Substitutions in an antibody against a Mycena Y3-like protein

The starting design is an antibody Fv that sits against a mostly helical face of its target, the glycan binding protein Y3-like domain-containing protein from Mycena.

Target sequence: MFQNLISLLTVAVLATMANAEGCYNGGNTNASPCYYQFSEDFCSDVVYGTRSECHVLDSKTRCDFSVTGPSGNPAYSDCVYAMAQLNYFCSETGGLKTVNGYQYKLDPNDGGSC

Starting design: VH: QVQLQESGPGLVKPSETLSLTCTVSGFSVSKGPWHWVRQAPGKGLEWLGVIITPGIAYYNTPFTSRLTISVDTSKNQFSLKLSSVTAADTAVYYCARSDSRYLEHWGQGTLVTVSS VL: EIVLTQSPDFQSVTPKEKVTITCRASQSVGSLLHWYQQKPDQSPKLLIKHASTLLSGIPSRFSGSGSGTDFTLTINSLEAEDAATYYCQQVKGETWTFGQGTKLEIK

Predicted structure:
């Protein structure tokens, strides 16, 4: 009695380590005012580890920043680099950029309160 | 109300370095992006490069070995250096700023002639 | 490098007529394409951003269309002041490029 063994197709299991880079979709919320006013302050604080910060831009808009990733302290220079990249490439929406294992967010959002 | 004004020598000898400065008023130069664009006489616009923050620049491919864009925060200026120039580098040079991914603010332009 | 090819290079046009200028990209740029007007001895002026969005103060006779690789600028009733050179520009990625330009003259 012979069984016909059909080998399973090779299952490509993607290890989902999110390197989620790119601009947010949609919206007309310019990220540049958030970058110019608050990114330097945010980046000075990353030496204390992963974090999120919210800043009020005006009555209509808040600015949401974050750095996430493994345990440890993100580098100030990496944060400055990431924010400059996000402003240049994603100024119309904000976005996400990964540098040396840490993911940085520049996110202009509706609502002028945190 | 950002304002941009180019300055520098109008005549440069072949093989030398072309050096231009853009003076920025009404905005901090440390908060780019700042662009250089040129236009040879009777020809089209050519994007040269951008500096997005002090020390971080992107250059158009033909210029990666000859072009440097830099920022001087103490004078509120950014600059262009183009090495090993030839007559093909004769052009009007514009400095410009992008608020987003388009050039809305331009200087008046300055003609640089490369001639022996 | 993304190359932009405009057509025509030059056009002589009677006032009140419709003008169409095309821009073709060597690879897709989505809607990341802009149009500039340059009059003699002047700096370029942004007319249209993102293929089809008119800047404030630009006359409504100007319009833009397209996405991906094929784009058009239309002037629906040409006026004498529209005599200029027109450039498309792509802004996909880290480096930007201009088309070679289209010069419009009035007959």

The prefixes H: and L: mark the binder's heavy and light chains, and residues without a prefix belong to the target. Numbering is sequential along each chain and follows no antibody scheme.

At the centre of the site, Y88 is surrounded by H:P33, H:V50, H:I52, H:Y58 and L:W96. CDR-H1 rests against Y36, while H:S100 and L:H50 hydrogen bond to E92 in a neighbouring loop. All structures and outcomes here are computed predictions, untested by experiment.

Trial 1. Problem: H:P33 in CDR-H1 lies against Y88, while L:V91 in CDR-L3 has no stable contact with the target. What does H:P33H/L:V91T do? Solution: The pair ranks higher and becomes the current lead. Histidine keeps the Y88 contact and adds packing and a hydrogen bond with N87, although some contacts with Y36 and A84 disappear elsewhere. Its polar ring plausibly helps, but the effects of the two substitutions cannot be separated.

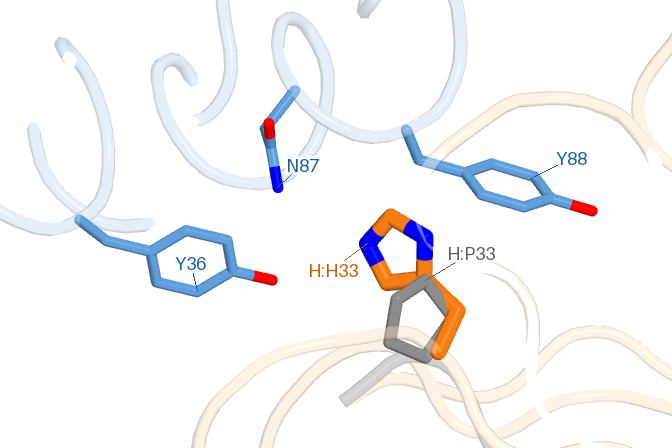
H:P33H near Y36, N87 and Y88, with the old side chain gray, the new one orange and target residues blue. The close-ups each come from a single predicted structure, whose polar contacts are dashed; the discussion ignores those that don't recur across predictions.

Trial 2. Problem: L:K92 in CDR-L3 makes no lasting contact with the target. Does L:K92Q matter? Solution: The ranking hardly moves, and the current lead stays. Glutamine is equally unengaged, so the charge here seems unimportant.

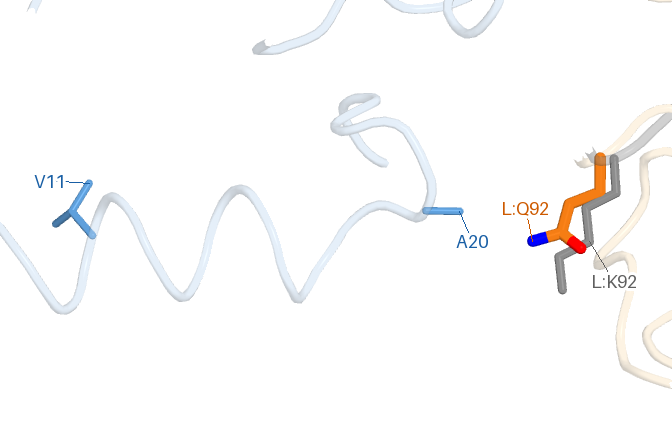
L:K92Q, shown with target residues V11 and A20.

Trial 3. Problem: In CDR-H2, H:V50 touches Y88, and H:Y58 hydrogen bonds to Q85 while resting on Y88 and F89. How does H:V50Y/H:Y58G fare? Solution: It ranks far lower. The variant cannot be placed reliably on the target, so its contacts are unknown. Removing one ring and crowding Y88 with another are both possible causes.

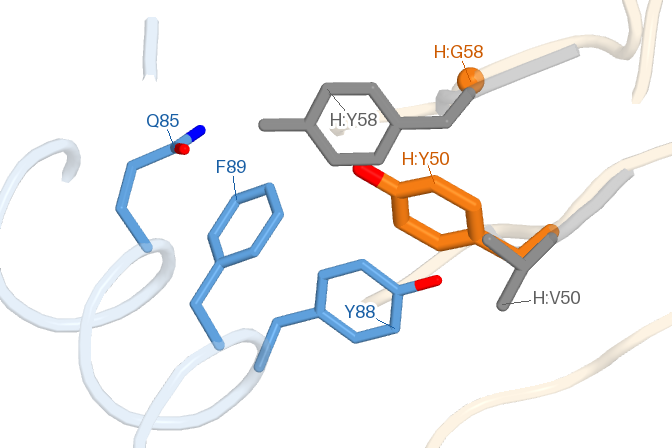
H:V50Y/H:Y58G laid onto the earlier design's pose, beside Q85, Y88 and F89.

Trial 4. Problem: L:E94 in CDR-L3 touches F89, as H:Y58 does, and its backbone hydrogen bonds to Y88. What follows from H:Y58T/L:E94F? Solution: Predicted affinity falls steeply. Threonine retains Q85 and F89 but loses Y88, and phenylalanine reaches a patch including G22, C90 and K97. The binder shifts, gaining other bonds to Y88 while those from CDR-H1 to Y36 and N87 break. The new contacts apparently cannot make up for the disturbed fit.

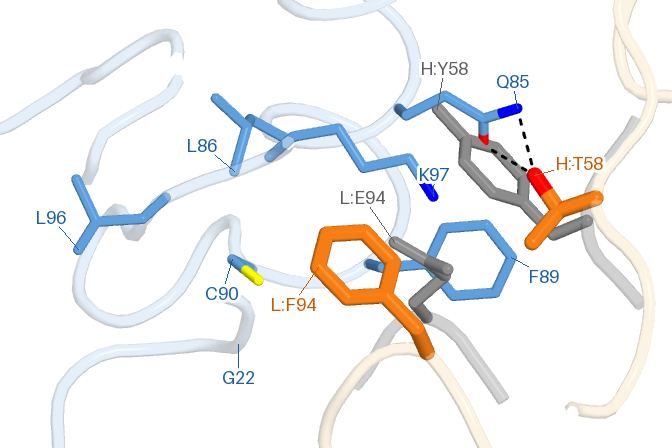
H:Y58T/L:E94F near G22, Q85, F89, C90 and K97, with the old binder laid onto the new pose.

Trial 5. Problem: H:S30 in CDR-H1 grazes Y36, and H:R101 in CDR-H3 lies against Y88 and hydrogen bonds to its backbone. Where does H:S30M/H:R101T rank? Solution: It ranks lower than the current lead. Methionine still only grazes Y36, and threonine leaves Y88 for faint contact with S91 and E92. Losing arginine's reach is the likelier cause, though this pair does not isolate it.

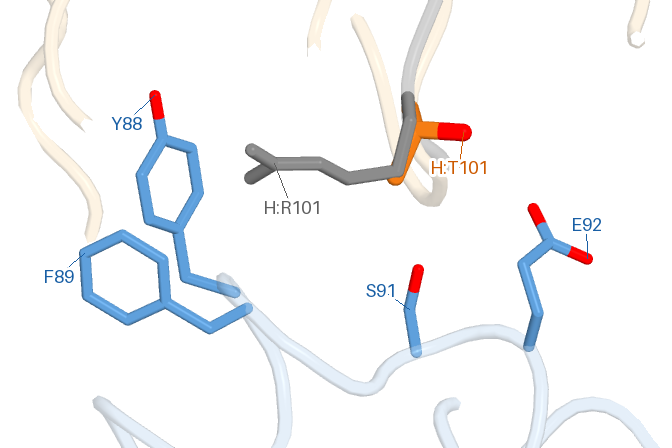
H:R101T beside Y88, F89, S91 and E92.

Trial 6. Problem: H:K31 in CDR-H1 leans on Y36, and H:I52 in CDR-H2 spans A84 and Y88. What comes of H:K31F/H:I52V? Solution: The variant underperforms badly in silico. Phenylalanine still meets Y36, while the shorter valine keeps Y88 but loses A84. Looser packing against the helix, the loss of lysine, or both may be responsible.

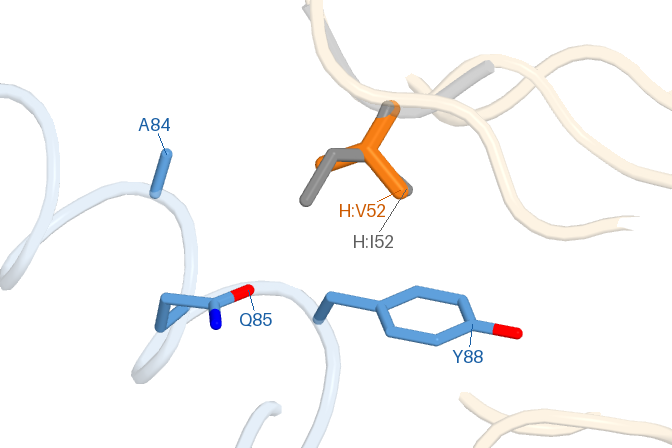
H:I52V beside A84, Q85 and Y88.

Trial 7. Problem: H:G32 in CDR-H1 hydrogen bonds to Y36 through its backbone. What happens when H:G32A adds a methyl group? Solution: Predicted affinity holds level, and the current lead keeps glycine. The bond persists, as suits an interaction that needs no side chain.

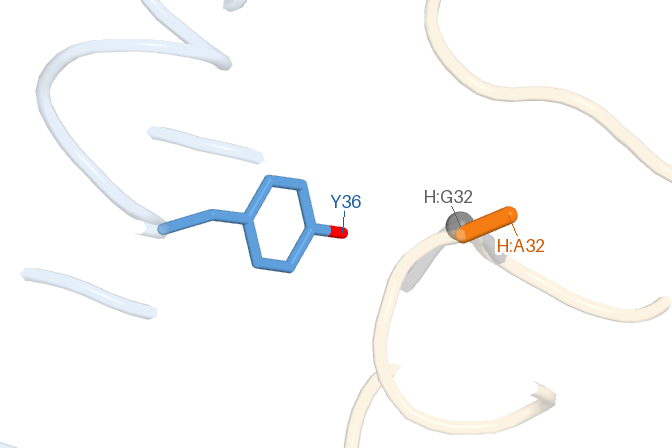
H:G32A next to Y36.

Trial 8. Problem: L:W96 in CDR-L3 both presses against Y88 and hydrogen bonds to it. What does L:W96I bring? Solution: Predicted affinity rises, and this variant becomes the current lead. Isoleucine scarcely reaches Y88, but H:R101 now bonds to the Y88 side chain instead of its backbone, and H:Y102 gains packing and a hydrogen bond with E92. The bonds from H:S100 to E92 and L:E94 to Y88 are lost. Removing the bulky indole may let CDR-H3 settle more favorably.

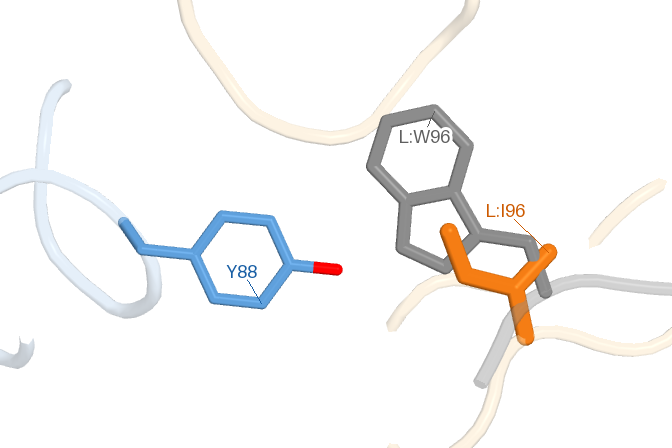
L:W96I next to Y88.

Trial 9. Problem: H:K31 still rests on Y36. How does H:K31Q, which removes its charge, compare? Solution: It ranks lower. Glutamine maintains the Y36 contact, while H:S100 and H:Y102 stop packing against E92. The local contacts do not explain the decline.

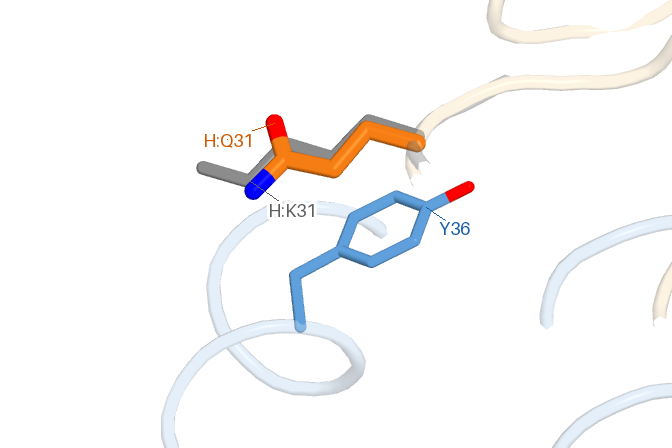
H:K31Q next to Y36.

Trial 10. Problem: H:R101 now hydrogen bonds to Y88 and lies along Y88 and F89. What is the effect of H:R101S? Solution: Predicted affinity falls sharply. Serine touches Y88, as H:H35 now does, but the hydrogen bond and F89 contact vanish, along with CDR-H3 packing on E92. Arginine probably suits this aromatic patch by combining a long packing surface with a hydrogen-bonding tip.

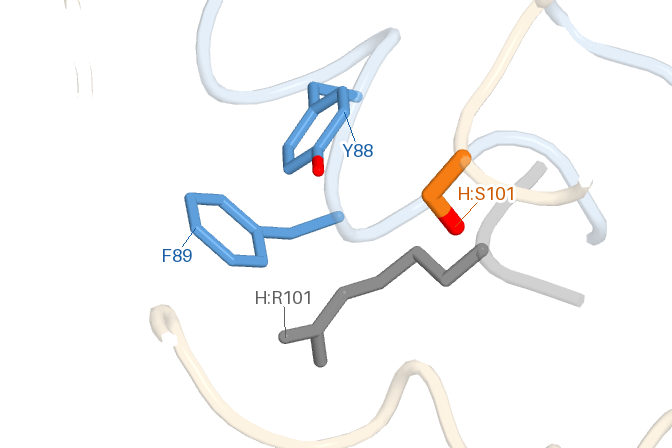
H:R101S beside Y88 and F89.

Trial 11. Problem: H:I56 in CDR-H2 contacts Y81. Does the different branching of H:I56L register? Solution: The two designs rank about equally, leaving the current lead in place. Leucine also meets Y81, suggesting that exact shape matters little here.

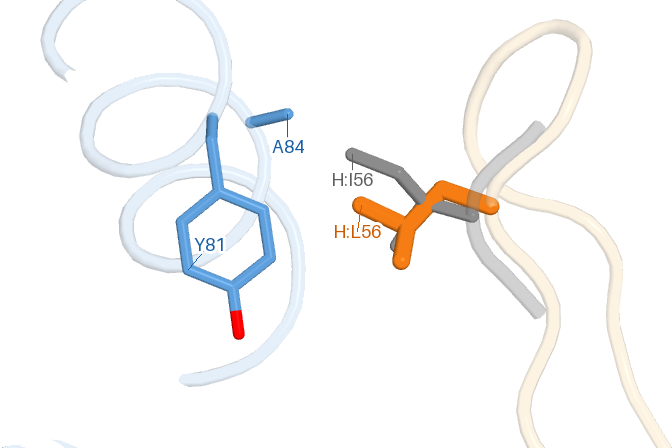
H:I56L beside Y81 and A84.

Trial 12. Problem: H:Y102 in CDR-H3 sits against E92 and hydrogen bonds to it. What about H:Y102W? Solution: It performs comparably in silico and is not carried forward. Tryptophan touches E92 without the bond, and H:S100 loses its packing there. The tyrosine hydroxyl seems dispensable when a large ring remains.

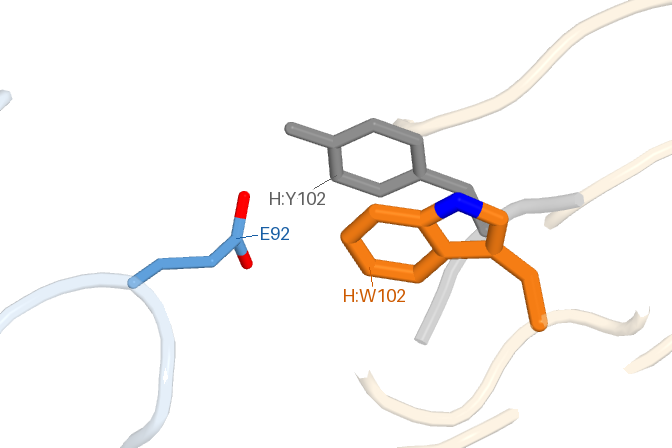
H:Y102W next to E92.

Trial 13. Problem: H:K31 contacts Y36, and H:T53 in CDR-H2 just brushes A84. Where does H:K31Q/H:T53S land? Solution: It roughly ties with the current lead, which stays. Glutamine keeps Y36, serine packs against and hydrogen bonds to Y35, and H:P54 reaches V80. H:S100 regains its E92 bond, and the H:H33 bond moves to the backbone of N87. These changes may offset the cost of H:K31Q alone.

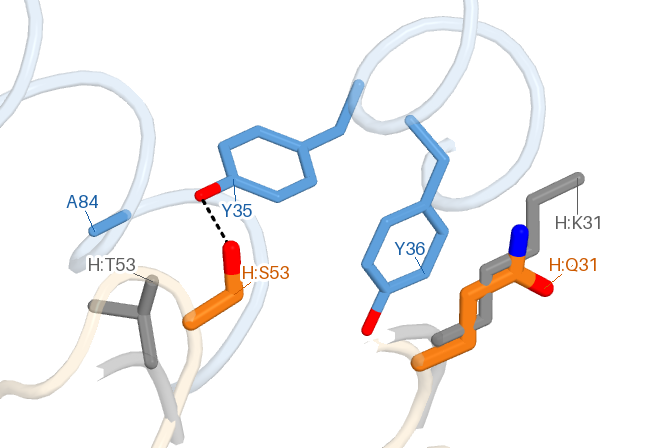
H:K31Q/H:T53S near Y35, Y36 and A84.

Trial 14. Problem: H:Y58 hydrogen bonds to Q85 and covers Q85, Y88 and F89, while L:I96 skims Y88. What does H:Y58R/L:I96L yield? Solution: This pair underperforms in silico. Arginine keeps the bond and both aromatic neighbours but cedes Q85 packing to H:I52, and H:Y102 loses its packing on E92. Leucine remains marginal. A flat ring may fit H:58 better, although either substitution could be responsible.

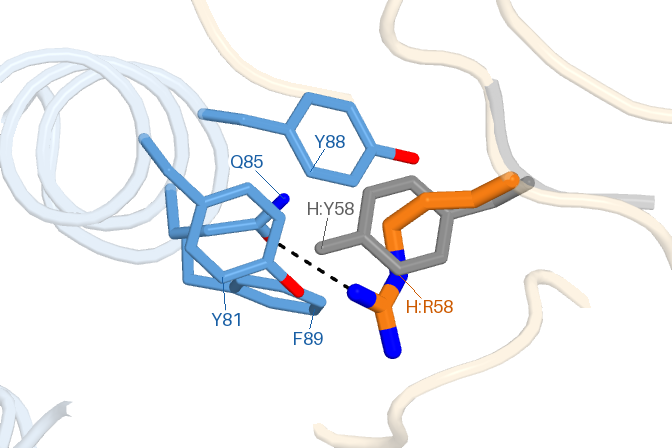
H:Y58R among Y81, Q85, Y88 and F89.

Trial 15. Problem: H:I56 rests against Y81. Does the longer side chain of H:I56M make a difference? Solution: Predicted affinity is essentially unchanged, so isoleucine stays. Methionine reaches A84 as well as Y81, while H:Y102 packing on E92 lapses. An added contact need not improve the whole interface.

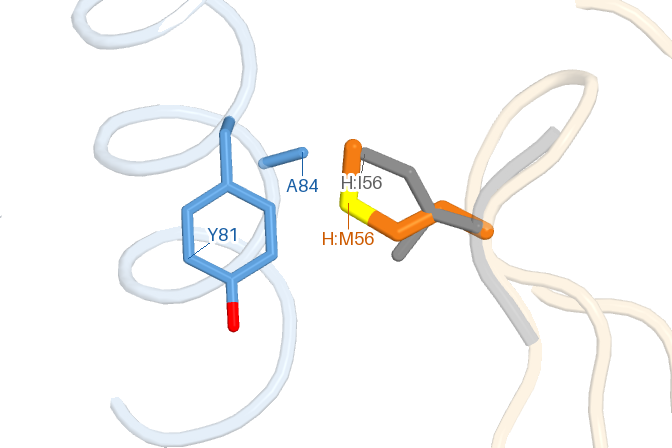
H:I56M beside Y81 and A84.

Trial 16. Problem: H:K31 lies on Y36, and H:A57 in CDR-H2 has no persistent target contact. How does H:K31Q/H:A57T perform? Solution: It ranks about level with the current lead and is not adopted. Glutamine keeps Y36 and threonine stays unengaged, yet the H:T53 backbone bonds to Y35, H:P54 meets V80 and H:S100 bonds to E92. As in trial 13, these gains may compensate for H:K31Q.

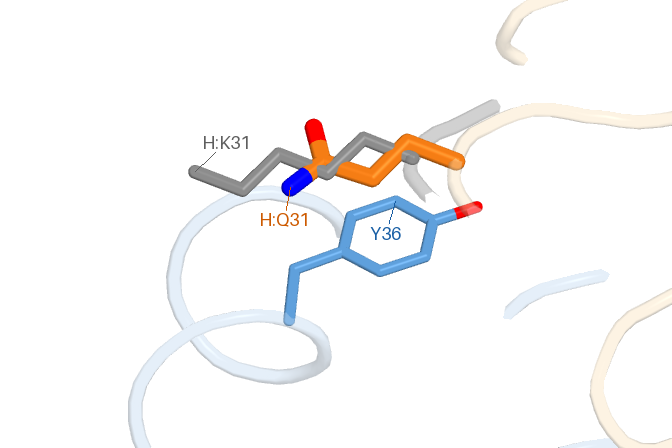
H:K31Q shown with Y36.

Trial 17. Problem: H:I52 lies across A84 and Y88. What happens with H:I52D? Solution: The design ranks far lower. Aspartate loses Y88 and hardly reaches A84, and contacts around E92 rearrange. A short, charged side chain is probably a poor match for a surface formed by a methyl group and an aromatic ring.

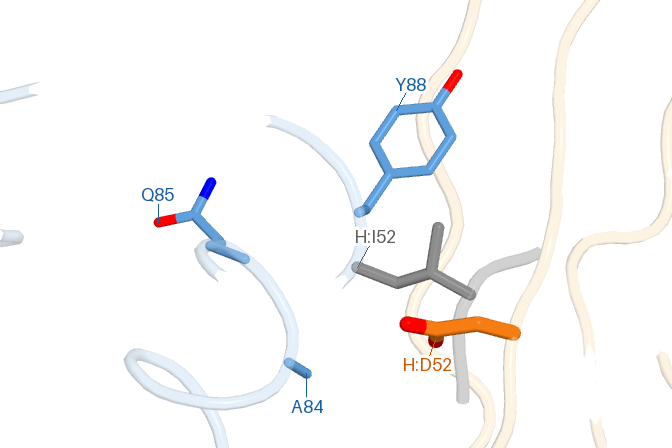
H:I52D beside A84, Q85 and Y88.

The best design overall comes from trial 8 and carries H:P33H/L:V91T/L:W96I. It ranks far higher than the start, and its interface is predicted with confidence.

Final design: VH: QVQLQESGPGLVKPSETLSLTCTVSGFSVSKGHWHWVRQAPGKGLEWLGVIITPGIAYYNTPFTSRLTISVDTSKNQFSLKLSSVTAADTAVYYCARSDSRYLEHWGQGTLVTVSS VL: EIVLTQSPDFQSVTPKEKVTITCRASQSVGSLLHWYQQKPDQSPKLLIKHASTLLSGIPSRFSGSGSGTDFTLTINSLEAEDAATYYCQQTKGETITFGQGTKLEIK

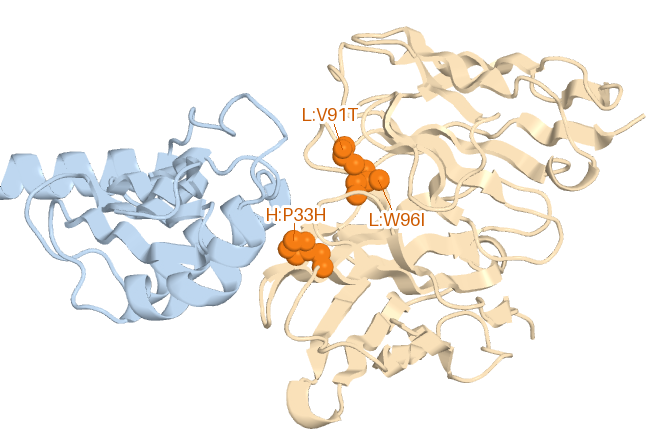
The whole final complex, with the target pale blue, the binder pale orange and side chains that differ from the start as orange spheres.

What, then, does this target want from a binder? The predictions favor close packing around Y88 and F89, supported by hydrogen bonds. The clearest evidence supports a long arginine at H:101 and a hydrophobic isoleucine at H:52. Paired substitutions also point, less certainly, to tyrosine at H:58 for Q85 and histidine at H:33 for N87. At L:96, isoleucine is preferred to bulky tryptophan, even though it touches the target less.

Around the edges, the predictions accept isoleucine, leucine or methionine at H:56 against Y81, tyrosine or tryptophan at H:102 against E92, and glycine or alanine at H:32 beside Y36. Lysine is the safer choice at H:31, where glutamine keeps pace only alongside another substitution. The predictions disfavor shortening H:R101 or placing an acid at H:52, and every tested pair that replaces H:Y58 ranks lower.